# Fitting an antibody to a NifU family protein

How does a binder grip a surface where charges, hydrophobic side chains and exposed backbone lie side by side? It must cover the nonpolar patches without stranding polar groups away from water or a partner. This is the problem posed by a site of helices and loops on our target, a bacterial SUF system NifU family Fe-S cluster assembly protein.

Target sequence: MYKEEILEHFKNPRNKGVIEKPSVRVSVKNALCGDAITLTLAIRGDKIEDIKFSGIGCALVTASASLLTEHLKGKSVKILNDINDTFVLKLLGGEITPARIGCALLPLKALKQIKK

Starting antibody Fv: VH: EVQLQESGPSLVKPSQTLSLTCSVTGDSLEFSFWSWIRKFPGNKLEYMGYIFSAGDTLYHPSLKSRISITRDTSKNQYYLQLNSVTTEDTATYYCARDVQDYWGQGTSVTVSS VL: DIVLTQSPATLSVTPGDSVSLSCRASQSVAAYLHWYQQKSHESPRLLIKYAIMLDSGIPSRFSGSGSGTDFTLSINSVETEDFGMYFCQQWNFTTGTFGGGTKLEIK

Backbone model:
Amino acid sequence: MYKEEILEHFKNPRNKGVIEKPSVRVSVKNALCGDAITLTLAIRGDKIEDIKFSGIGCALVTASASLLTEHLKGKSVKILNDINDTFVLKLLGGEITPARIGCALLPLKALKQIKK
Amino acid sequence: EVQLQESGPSLVKPSQTLSLTCSVTGDSLEFSFWSWIRKFPGNKLEYMGYIFSAGDTLYHPSLKSRISITRDTSKNQYYLQLNSVTTEDTATYYCARDVQDYWGQGTSVTVSS
Amino acid sequence: DIVLTQSPATLSVTPGDSVSLSCRASQSVAAYLHWYQQKSHESPRLLIKYAIMLDSGIPSRFSGSGSGTDFTLSINSVETEDFGMYFCQQWNFTTGTFGGGTKLEIK
């Protein structure tokens, strides 16, 4: 059973959508389950002014993307160096099976493709 | 590259306070779990606790009355303080990050009169 | 408290053998089971995180499997550098527990 916060972010995802003229656009796919996510970011100076996600994914991908994008919005781009799997899994919480860890980390995988 | 290094005394007398420092390079203390773990004679490992974002701490229940983990972000160091030690606290002490992907080299501490 | 029981306590093998090391948890730990190697006079080294994820730089002959209460670390074709202690750990952002270890030694 997913933590109540995960279910809330799945049902009411924050930052869902696409930034039309983004500074950065990245996409990743989980070949095992077919989930895919695209992140678009609007970066001004060293700040992430806006970030949005879109794609096809299960509840866990959606909740992960919602939580992570909300955390990053308004932060310095330097935060991208500090975000790792432990941080994302802490944000999600709850009982995640080994088979679902890849889904939970899919938005992070997209973020890690952003070149500096 | 992230590196952790323990420092402190190798010998402490019973009833005294054990104080150790972990010096961190290559990472900020603000976003990861910064742990202390010890290995007793006989290869038994014990997770002692961590300090996390905003200074939040969590301690093993058996140590909660005697342990303190603190940090100094300006020096990029975090600390272990273990009060009222006994010979049973003799161990190698490690600092470590997160789901312990980085470990210090360890520092051997003997508690003896 | 969660108890992790590792078996066998000692495993004697010849280089080139394939082996499996067991870790059993007293209650479900979901995916939050991690595997470490520790050689004499060295710090522990993370091999597998979250039951199945190989850590960066770890040879592909290592793999993890299992979920909930029963977990396995597999080494396909043991090399001489693989001899040492292996520990499992449950850790999910609270206090963690280590197993008692399995010693992998040359036959």

The prefixes H: and L: mark the binder's heavy and light chains, and target residues have no prefix. Numbering runs sequentially along each chain. Every complex here is a computed model, so every binding outcome is a prediction rather than a measurement. Each round tests replacements against the baseline, the best design so far.

## Round 1: L:Y50K

L:Y50, in CDR-L2, lies against D85, L89 and I101 and hydrogen bonds to T86. Lysine here is predicted to be strongly deleterious, and the baseline stands.

The variant has no reliable modeled placement. Lysine could in principle pair with D85, but a flexible, charged chain is probably a poor substitute for a ring covering leucine and isoleucine.

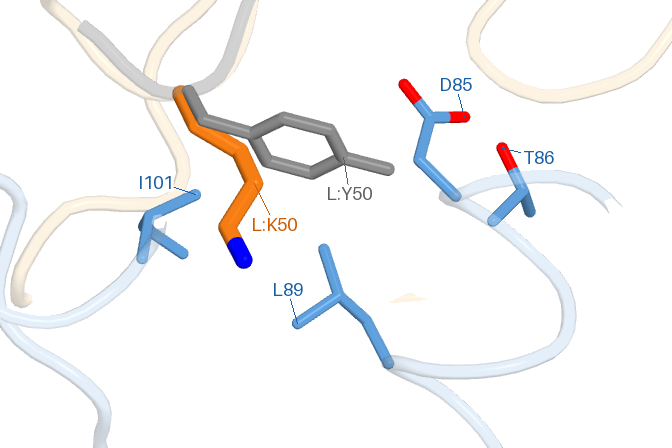
L:Y50K laid onto the baseline pose near D85, T86, L89 and I101, with the old side chain gray, the new one orange and target residues blue. Each close-up shows one of several predicted models, with close polar atoms joined by dashes; a bond that most other predictions lack is treated as absent in the text.

## Round 2: H:F33N and L:A31V

H:F33, in CDR-H1, rests on T86 and K90. L:A31, in CDR-L1, touches T97, P98 and I101 and shares a backbone hydrogen bond with I96. Together, asparagine and valine at these respective positions are expected to hurt badly, and neither is kept.

The new contacts are uncertain. Asparagine removes aromatic surface, and branched valine may crowd the target loop, but the two effects cannot be separated.

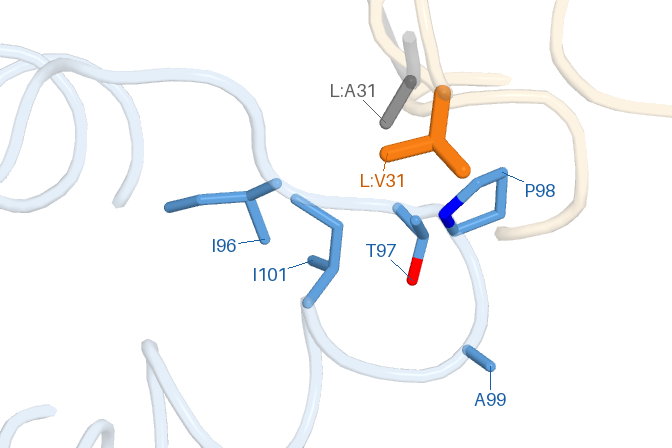
L:A31V superimposed on the baseline pose beside I96, T97, P98, A99 and I101.

## Round 3: H:F33E

Now H:F33 alone changes, trading its ring on T86 and K90 for glutamate. The variant is predicted to bind far worse and is dropped.

No clear binding geometry emerges. Both polar replacements at this position appear in poor variants, suggesting that covering the nonpolar parts of T86 and K90 matters more than offering K90 an opposite charge.

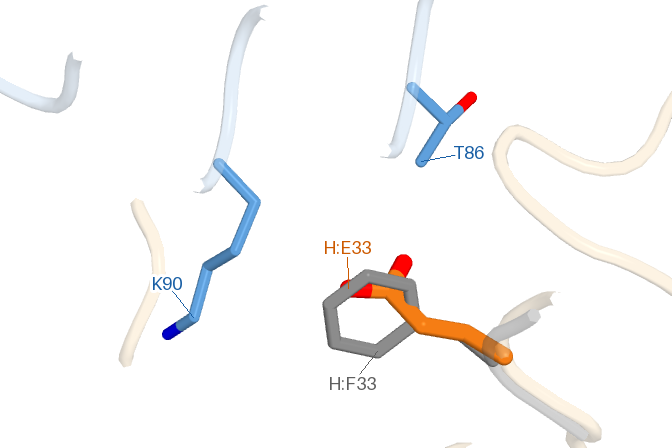
H:F33E placed on the baseline pose with T86 and K90.

## Round 4: L:A30G

Glycine removes the methyl group of L:A30, a CDR-L1 residue touching E95. The replacement is predicted to be neutral, so alanine stays.

The glycine backbone hydrogen bonds to E95. Meanwhile, the hydrogen bonds from L:Y32 to the G94 backbone and from L:Y50 to T86 disappear, as does the contact of L:W91 with T86. Gain and losses may simply cancel.

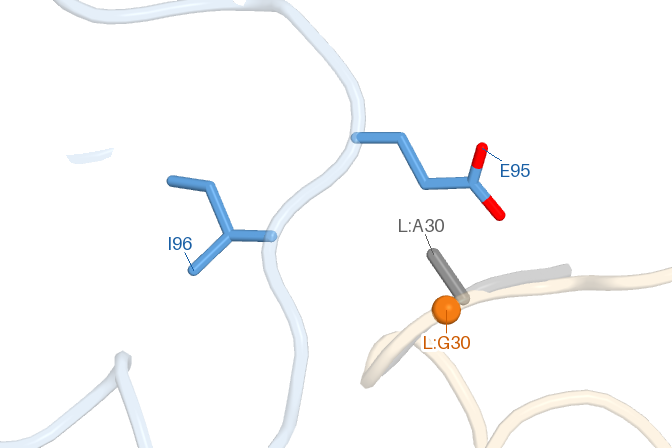
L:A30G beside E95 and I96.

## Round 5: L:W91Y

L:W91, in CDR-L3, sits against T86. Tyrosine, a smaller aromatic, is computed to be highly unfavorable, and tryptophan remains.

The variant cannot be positioned with confidence. The T86 contact alone hardly explains this, since round 4 loses it at no net cost. The indole may instead support the neighboring binder loops.

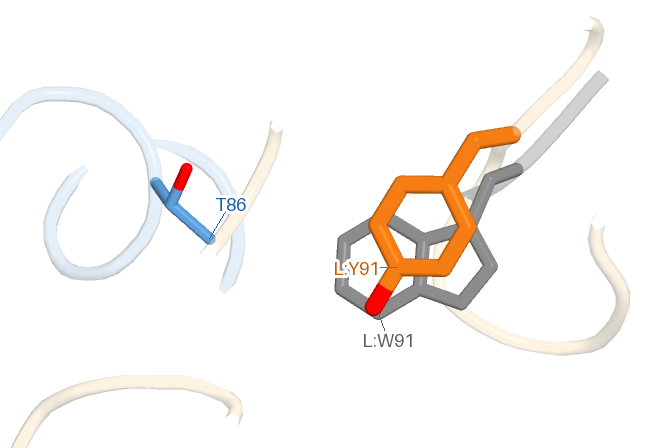
L:W91Y next to T86.

## Round 6: H:E30S and L:A31G

Serine replaces H:E30, a CDR-H1 residue with no lasting target contact. Glycine replaces L:A31, which bonds to the I96 backbone and touches T97, P98 and I101. The pair is predicted to boost binding and becomes the baseline.

H:S30 also finds no steady partner. L:G31 keeps the backbone bond but sheds alanine's packing, and L:Y50 loses its hydrogen bond to T86. Glycine may ease the approach of the two backbones, while removing glutamate may reduce repulsion from the target's acids. Neither replacement can take the credit alone.

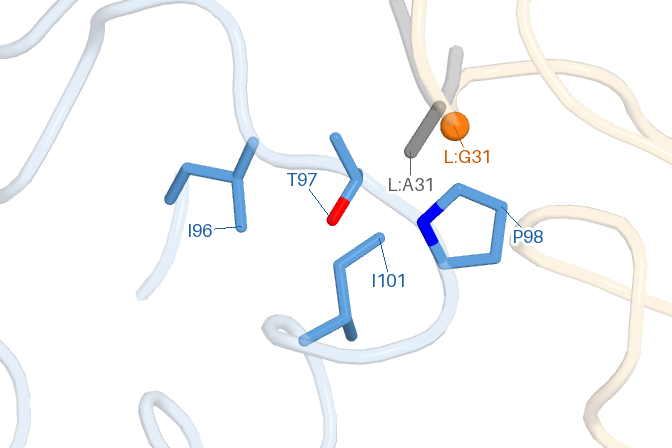
L:A31G alongside I96, T97, P98 and I101.

## Round 7: L:Y50E

L:Y50 still covers D85, L89 and I101. Glutamate in its place is predicted to diminish binding sharply, leaving the baseline unchanged.

There is no trustworthy pose to inspect. A likely cost is the lost ring, compounded by a negative charge beside D85.

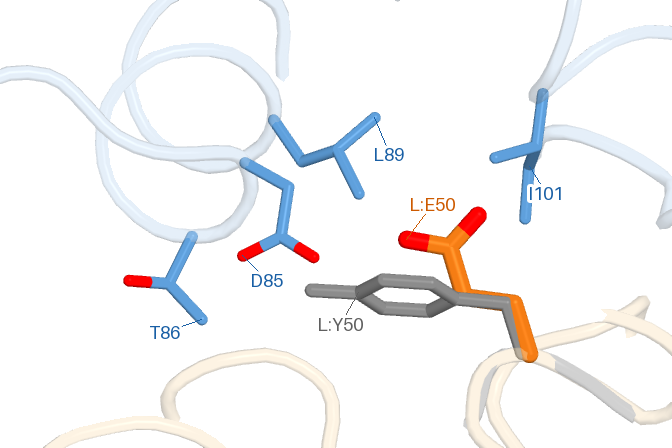
L:Y50E overlaid on the baseline pose among D85, T86, L89 and I101.

## Round 8: L:Y32S

In this baseline, L:Y32 of CDR-L1 only grazes L89 and the loop from G93 to I96. With serine here, the design is predicted to bind much worse, so tyrosine is retained.

The modeled complex becomes uncertain, and such light contacts do not explain so large an effect. The ring may shield the target loop or help shape the binder's surface.

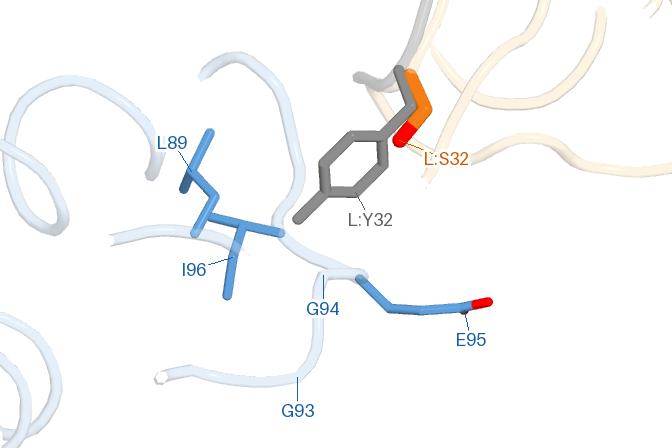
L:Y32S near L89 and the loop from G93 to I96.

## Round 9: L:Y50N

Asparagine puts a small, uncharged amide where L:Y50 meets D85, L89 and I101. This is computed to be very unfavorable and is discarded.

Again the binder finds no convincing placement. Positive, negative and neutral replacements all fare badly here, which points to loss of the broad aromatic side chain as the shared cause.

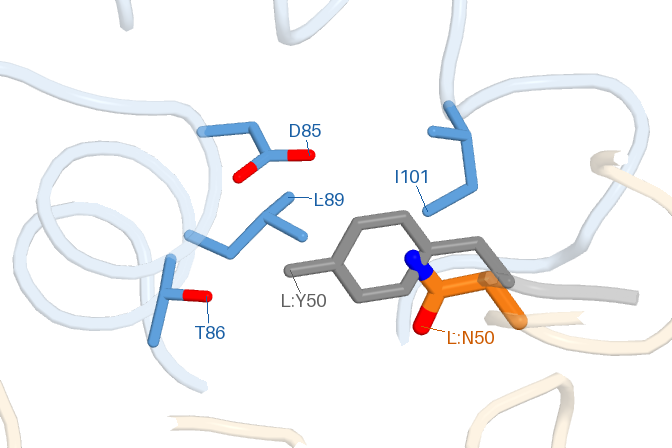
L:Y50N with D85, T86, L89 and I101.

## Round 10: H:D98N

H:D98, in CDR-H3, hydrogen bonds to N84 and T86 and leans on T86. Asparagine has nearly the same shape without the charge. The replacement is predicted to be beneficial and is carried forward.

H:N98 stays against T86 but lacks those hydrogen bonds in this model. Elsewhere, the H:F31 backbone gains a bond to N84, and H:F52 in CDR-H2 reaches F87. An amide is plausibly cheaper to bury than a carboxylate, especially near D82 and D85.

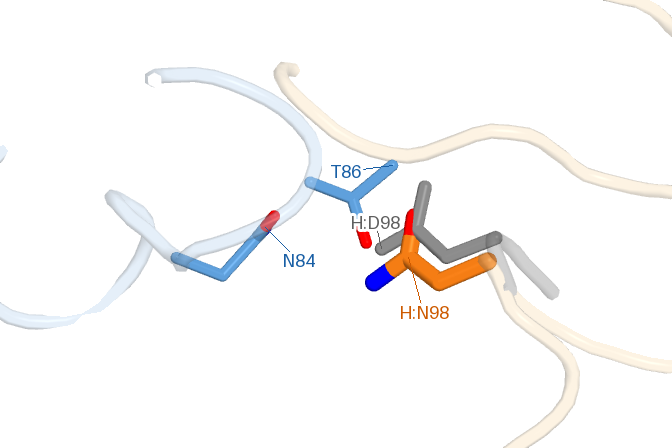
H:D98N beside N84 and T86.

## Round 11: H:S32G and L:Y32F

Both replacements remove a hydroxyl group. H:S32, in CDR-H1, hydrogen bonds to N84, and L:Y32 now bonds to the G94 backbone. The combination is expected to hurt and is not adopted.

H:G32 has no stable contact, while L:F32 settles against L89 and I96. H:V99 gains contact with T86 and L:Y50 bonds to D85, but H:F31 loses I79 and N84, and H:F52 leaves F87. The new contacts apparently fail to repay the lost ones, though either replacement could be responsible.

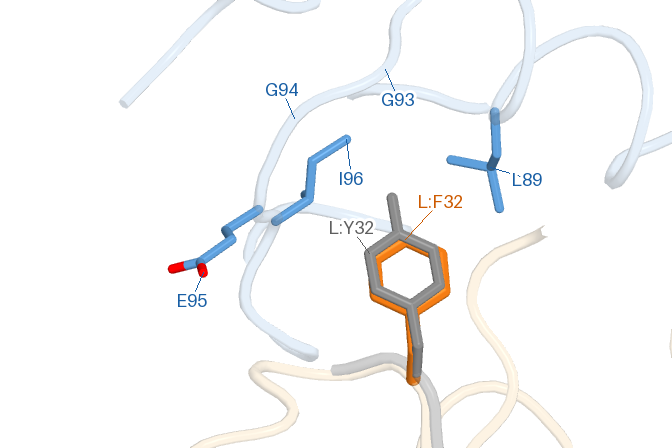
L:Y32F by L89, G93, G94, E95 and I96.

## Round 12: H:F31Y

H:F31, in CDR-H1, nestles among I79, D82, I83 and F87, with its backbone bonded to N84. Adding a hydroxyl to make tyrosine is expected to help, and this variant becomes the baseline.

H:Y31 keeps these contacts except I83, and it both touches and hydrogen bonds to the target's H71. Tyrosine probably suits a largely nonpolar patch with a polar residue at its edge.

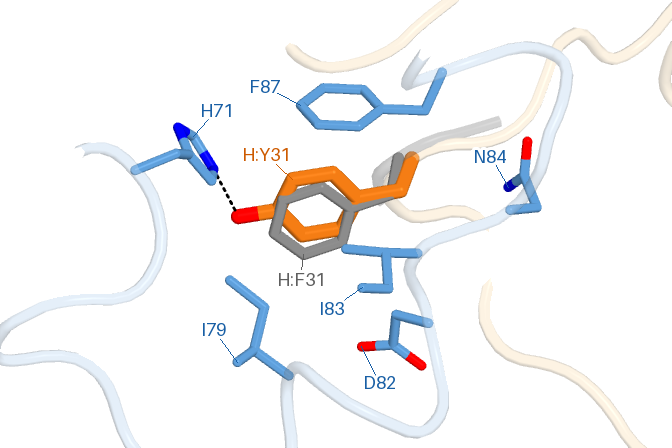
H:F31Y among target residues H71, I79, D82, I83, N84 and F87.

## Round 13: H:S32K

H:S32, hydrogen bonded to N84, gives way to the longer, positively charged lysine. The design is predicted to bind better and takes over as the baseline.

H:K32 exchanges the N84 bond for a salt bridge with D82, and H:V99 in CDR-H3 comes against T86. Charge complementarity is the likely reason, particularly as the binder's own H:D27 puts a negative charge near D82.

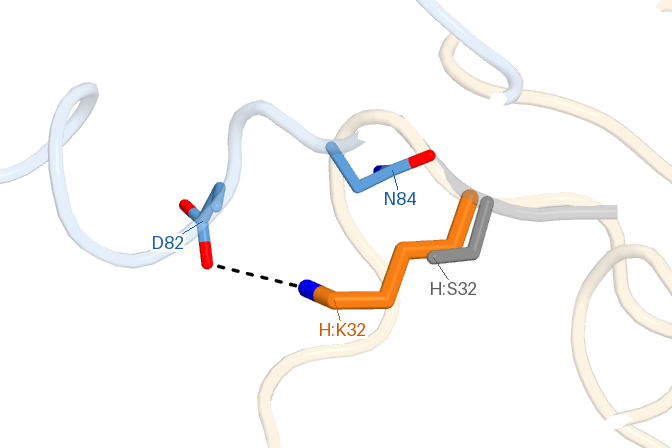
H:S32K with D82 and N84.

## Round 14: H:D56E

H:D56, in CDR-H2, makes no persistent target contact. Lengthening it to glutamate is predicted to be neutral, and aspartate stays.

H:E56 does form a salt bridge with K90. Its value may be offset by the cost of shedding water and ordering two flexible side chains.

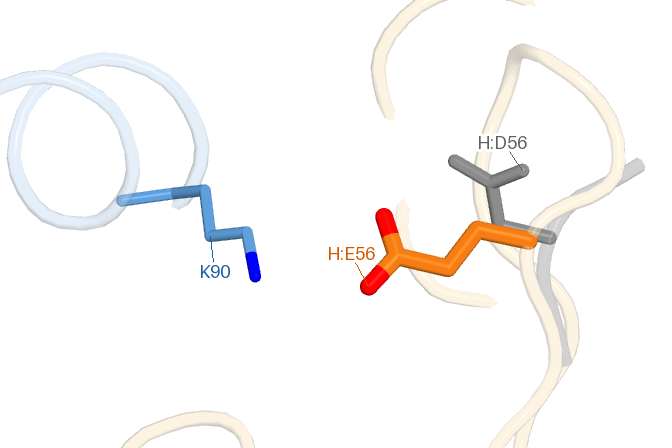
H:D56E near K90.

## Round 15: H:S53Y

H:S53, also in CDR-H2, likewise lacks a steady partner. Tyrosine here is computed to make little difference, so the baseline holds.

The new ring lies against F87. Since H:Y31 and H:F52 already touch that residue, further coverage may add little.

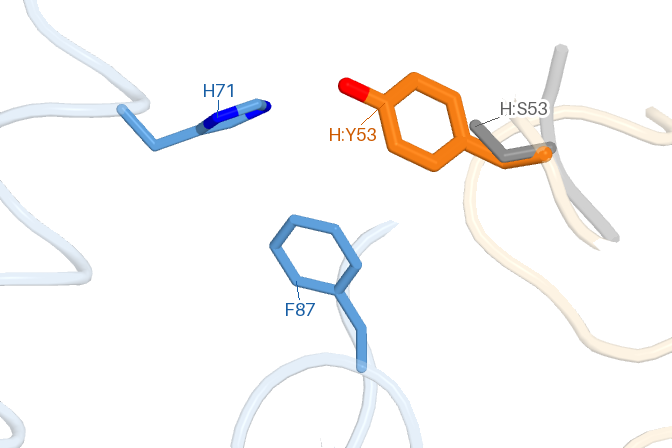
H:S53Y beside target residues H71 and F87.

## Round 16: H:Y31A

H:Y31 now lies against H71, I79, D82 and F87, with its backbone bonded to N84. Cutting it back to alanine is predicted to be deleterious, and tyrosine is kept.

H:A31 retains D82, F87 and the backbone bond but no longer reaches H71 or I79. H:S30 gains a hydrogen bond to D82, and L:Y32 engages G94 and E95. However, H:N98 and L:Y50 lose the hydrogen bonds they make in the baseline to T86 and D85, respectively, and H:V99 leaves T86. The ring's reach seems to matter beyond the backbone bond.

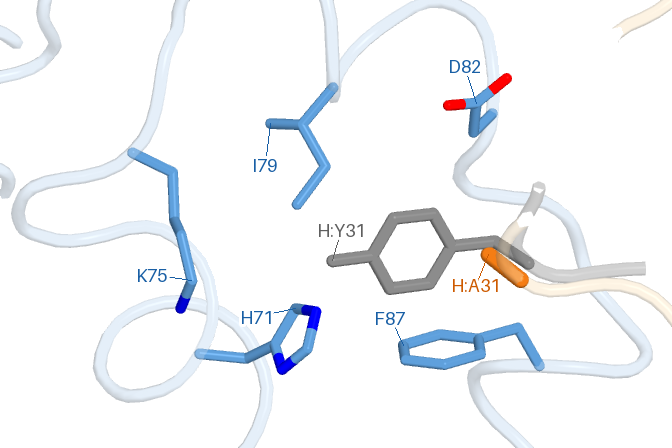
H:Y31A with target residues H71, K75, I79, D82 and F87.

## The resulting design

The best design is the one from round 13, carrying H:E30S, H:F31Y, H:S32K, H:D98N and L:A31G. It is predicted to bind far better than the start, with a confidently modeled interface.

Final sequence: VH: EVQLQESGPSLVKPSQTLSLTCSVTGDSLSYKFWSWIRKFPGNKLEYMGYIFSAGDTLYHPSLKSRISITRDTSKNQYYLQLNSVTTEDTATYYCARNVQDYWGQGTSVTVSS VL: DIVLTQSPATLSVTPGDSVSLSCRASQSVAGYLHWYQQKSHESPRLLIKYAIMLDSGIPSRFSGSGSGTDFTLSINSVETEDFGMYFCQQWNFTTGTFGGGTKLEIK

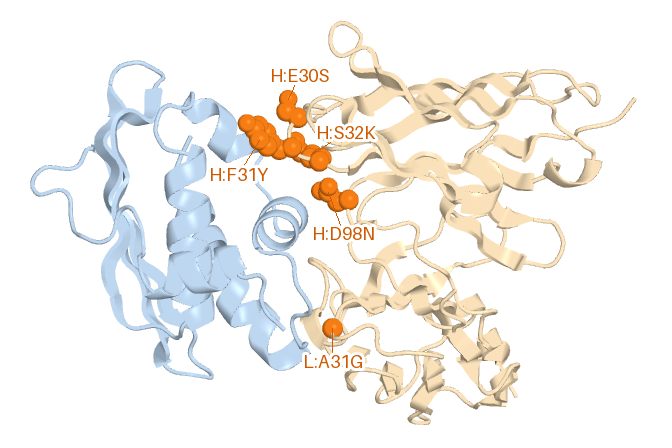
The whole final complex, with the target pale blue, the binder pale orange and side chains that differ from the start as orange spheres.

## What this target wants

The predictions favor aromatic rings over the helical surface: L:Y50 on D85, L89 and I101, H:F33 on T86 and K90, and H:Y31 spanning H71, I79 and F87. They also favor keeping L:Y32 and L:W91, although neither has a steady contact in the final model. H:F52 and L:F93 add packing, but are untested.

Near the target's acids, the models prefer positive or neutral partners: lysine at H:32 for D82 and an amide at H:98 against T86, while the unchanged L:K49 pairs with D85. At L:31, a small residue bonds to the I96 backbone, with glycine favored in combination with serine at H:30.

The predictions argue against trading the key rings for small or charged side chains, even when an opposite charge lies nearby. They also give no reason to prize an added contact for its own sake, since neither a salt bridge from H:56 nor a ring at H:53 is expected to improve binding.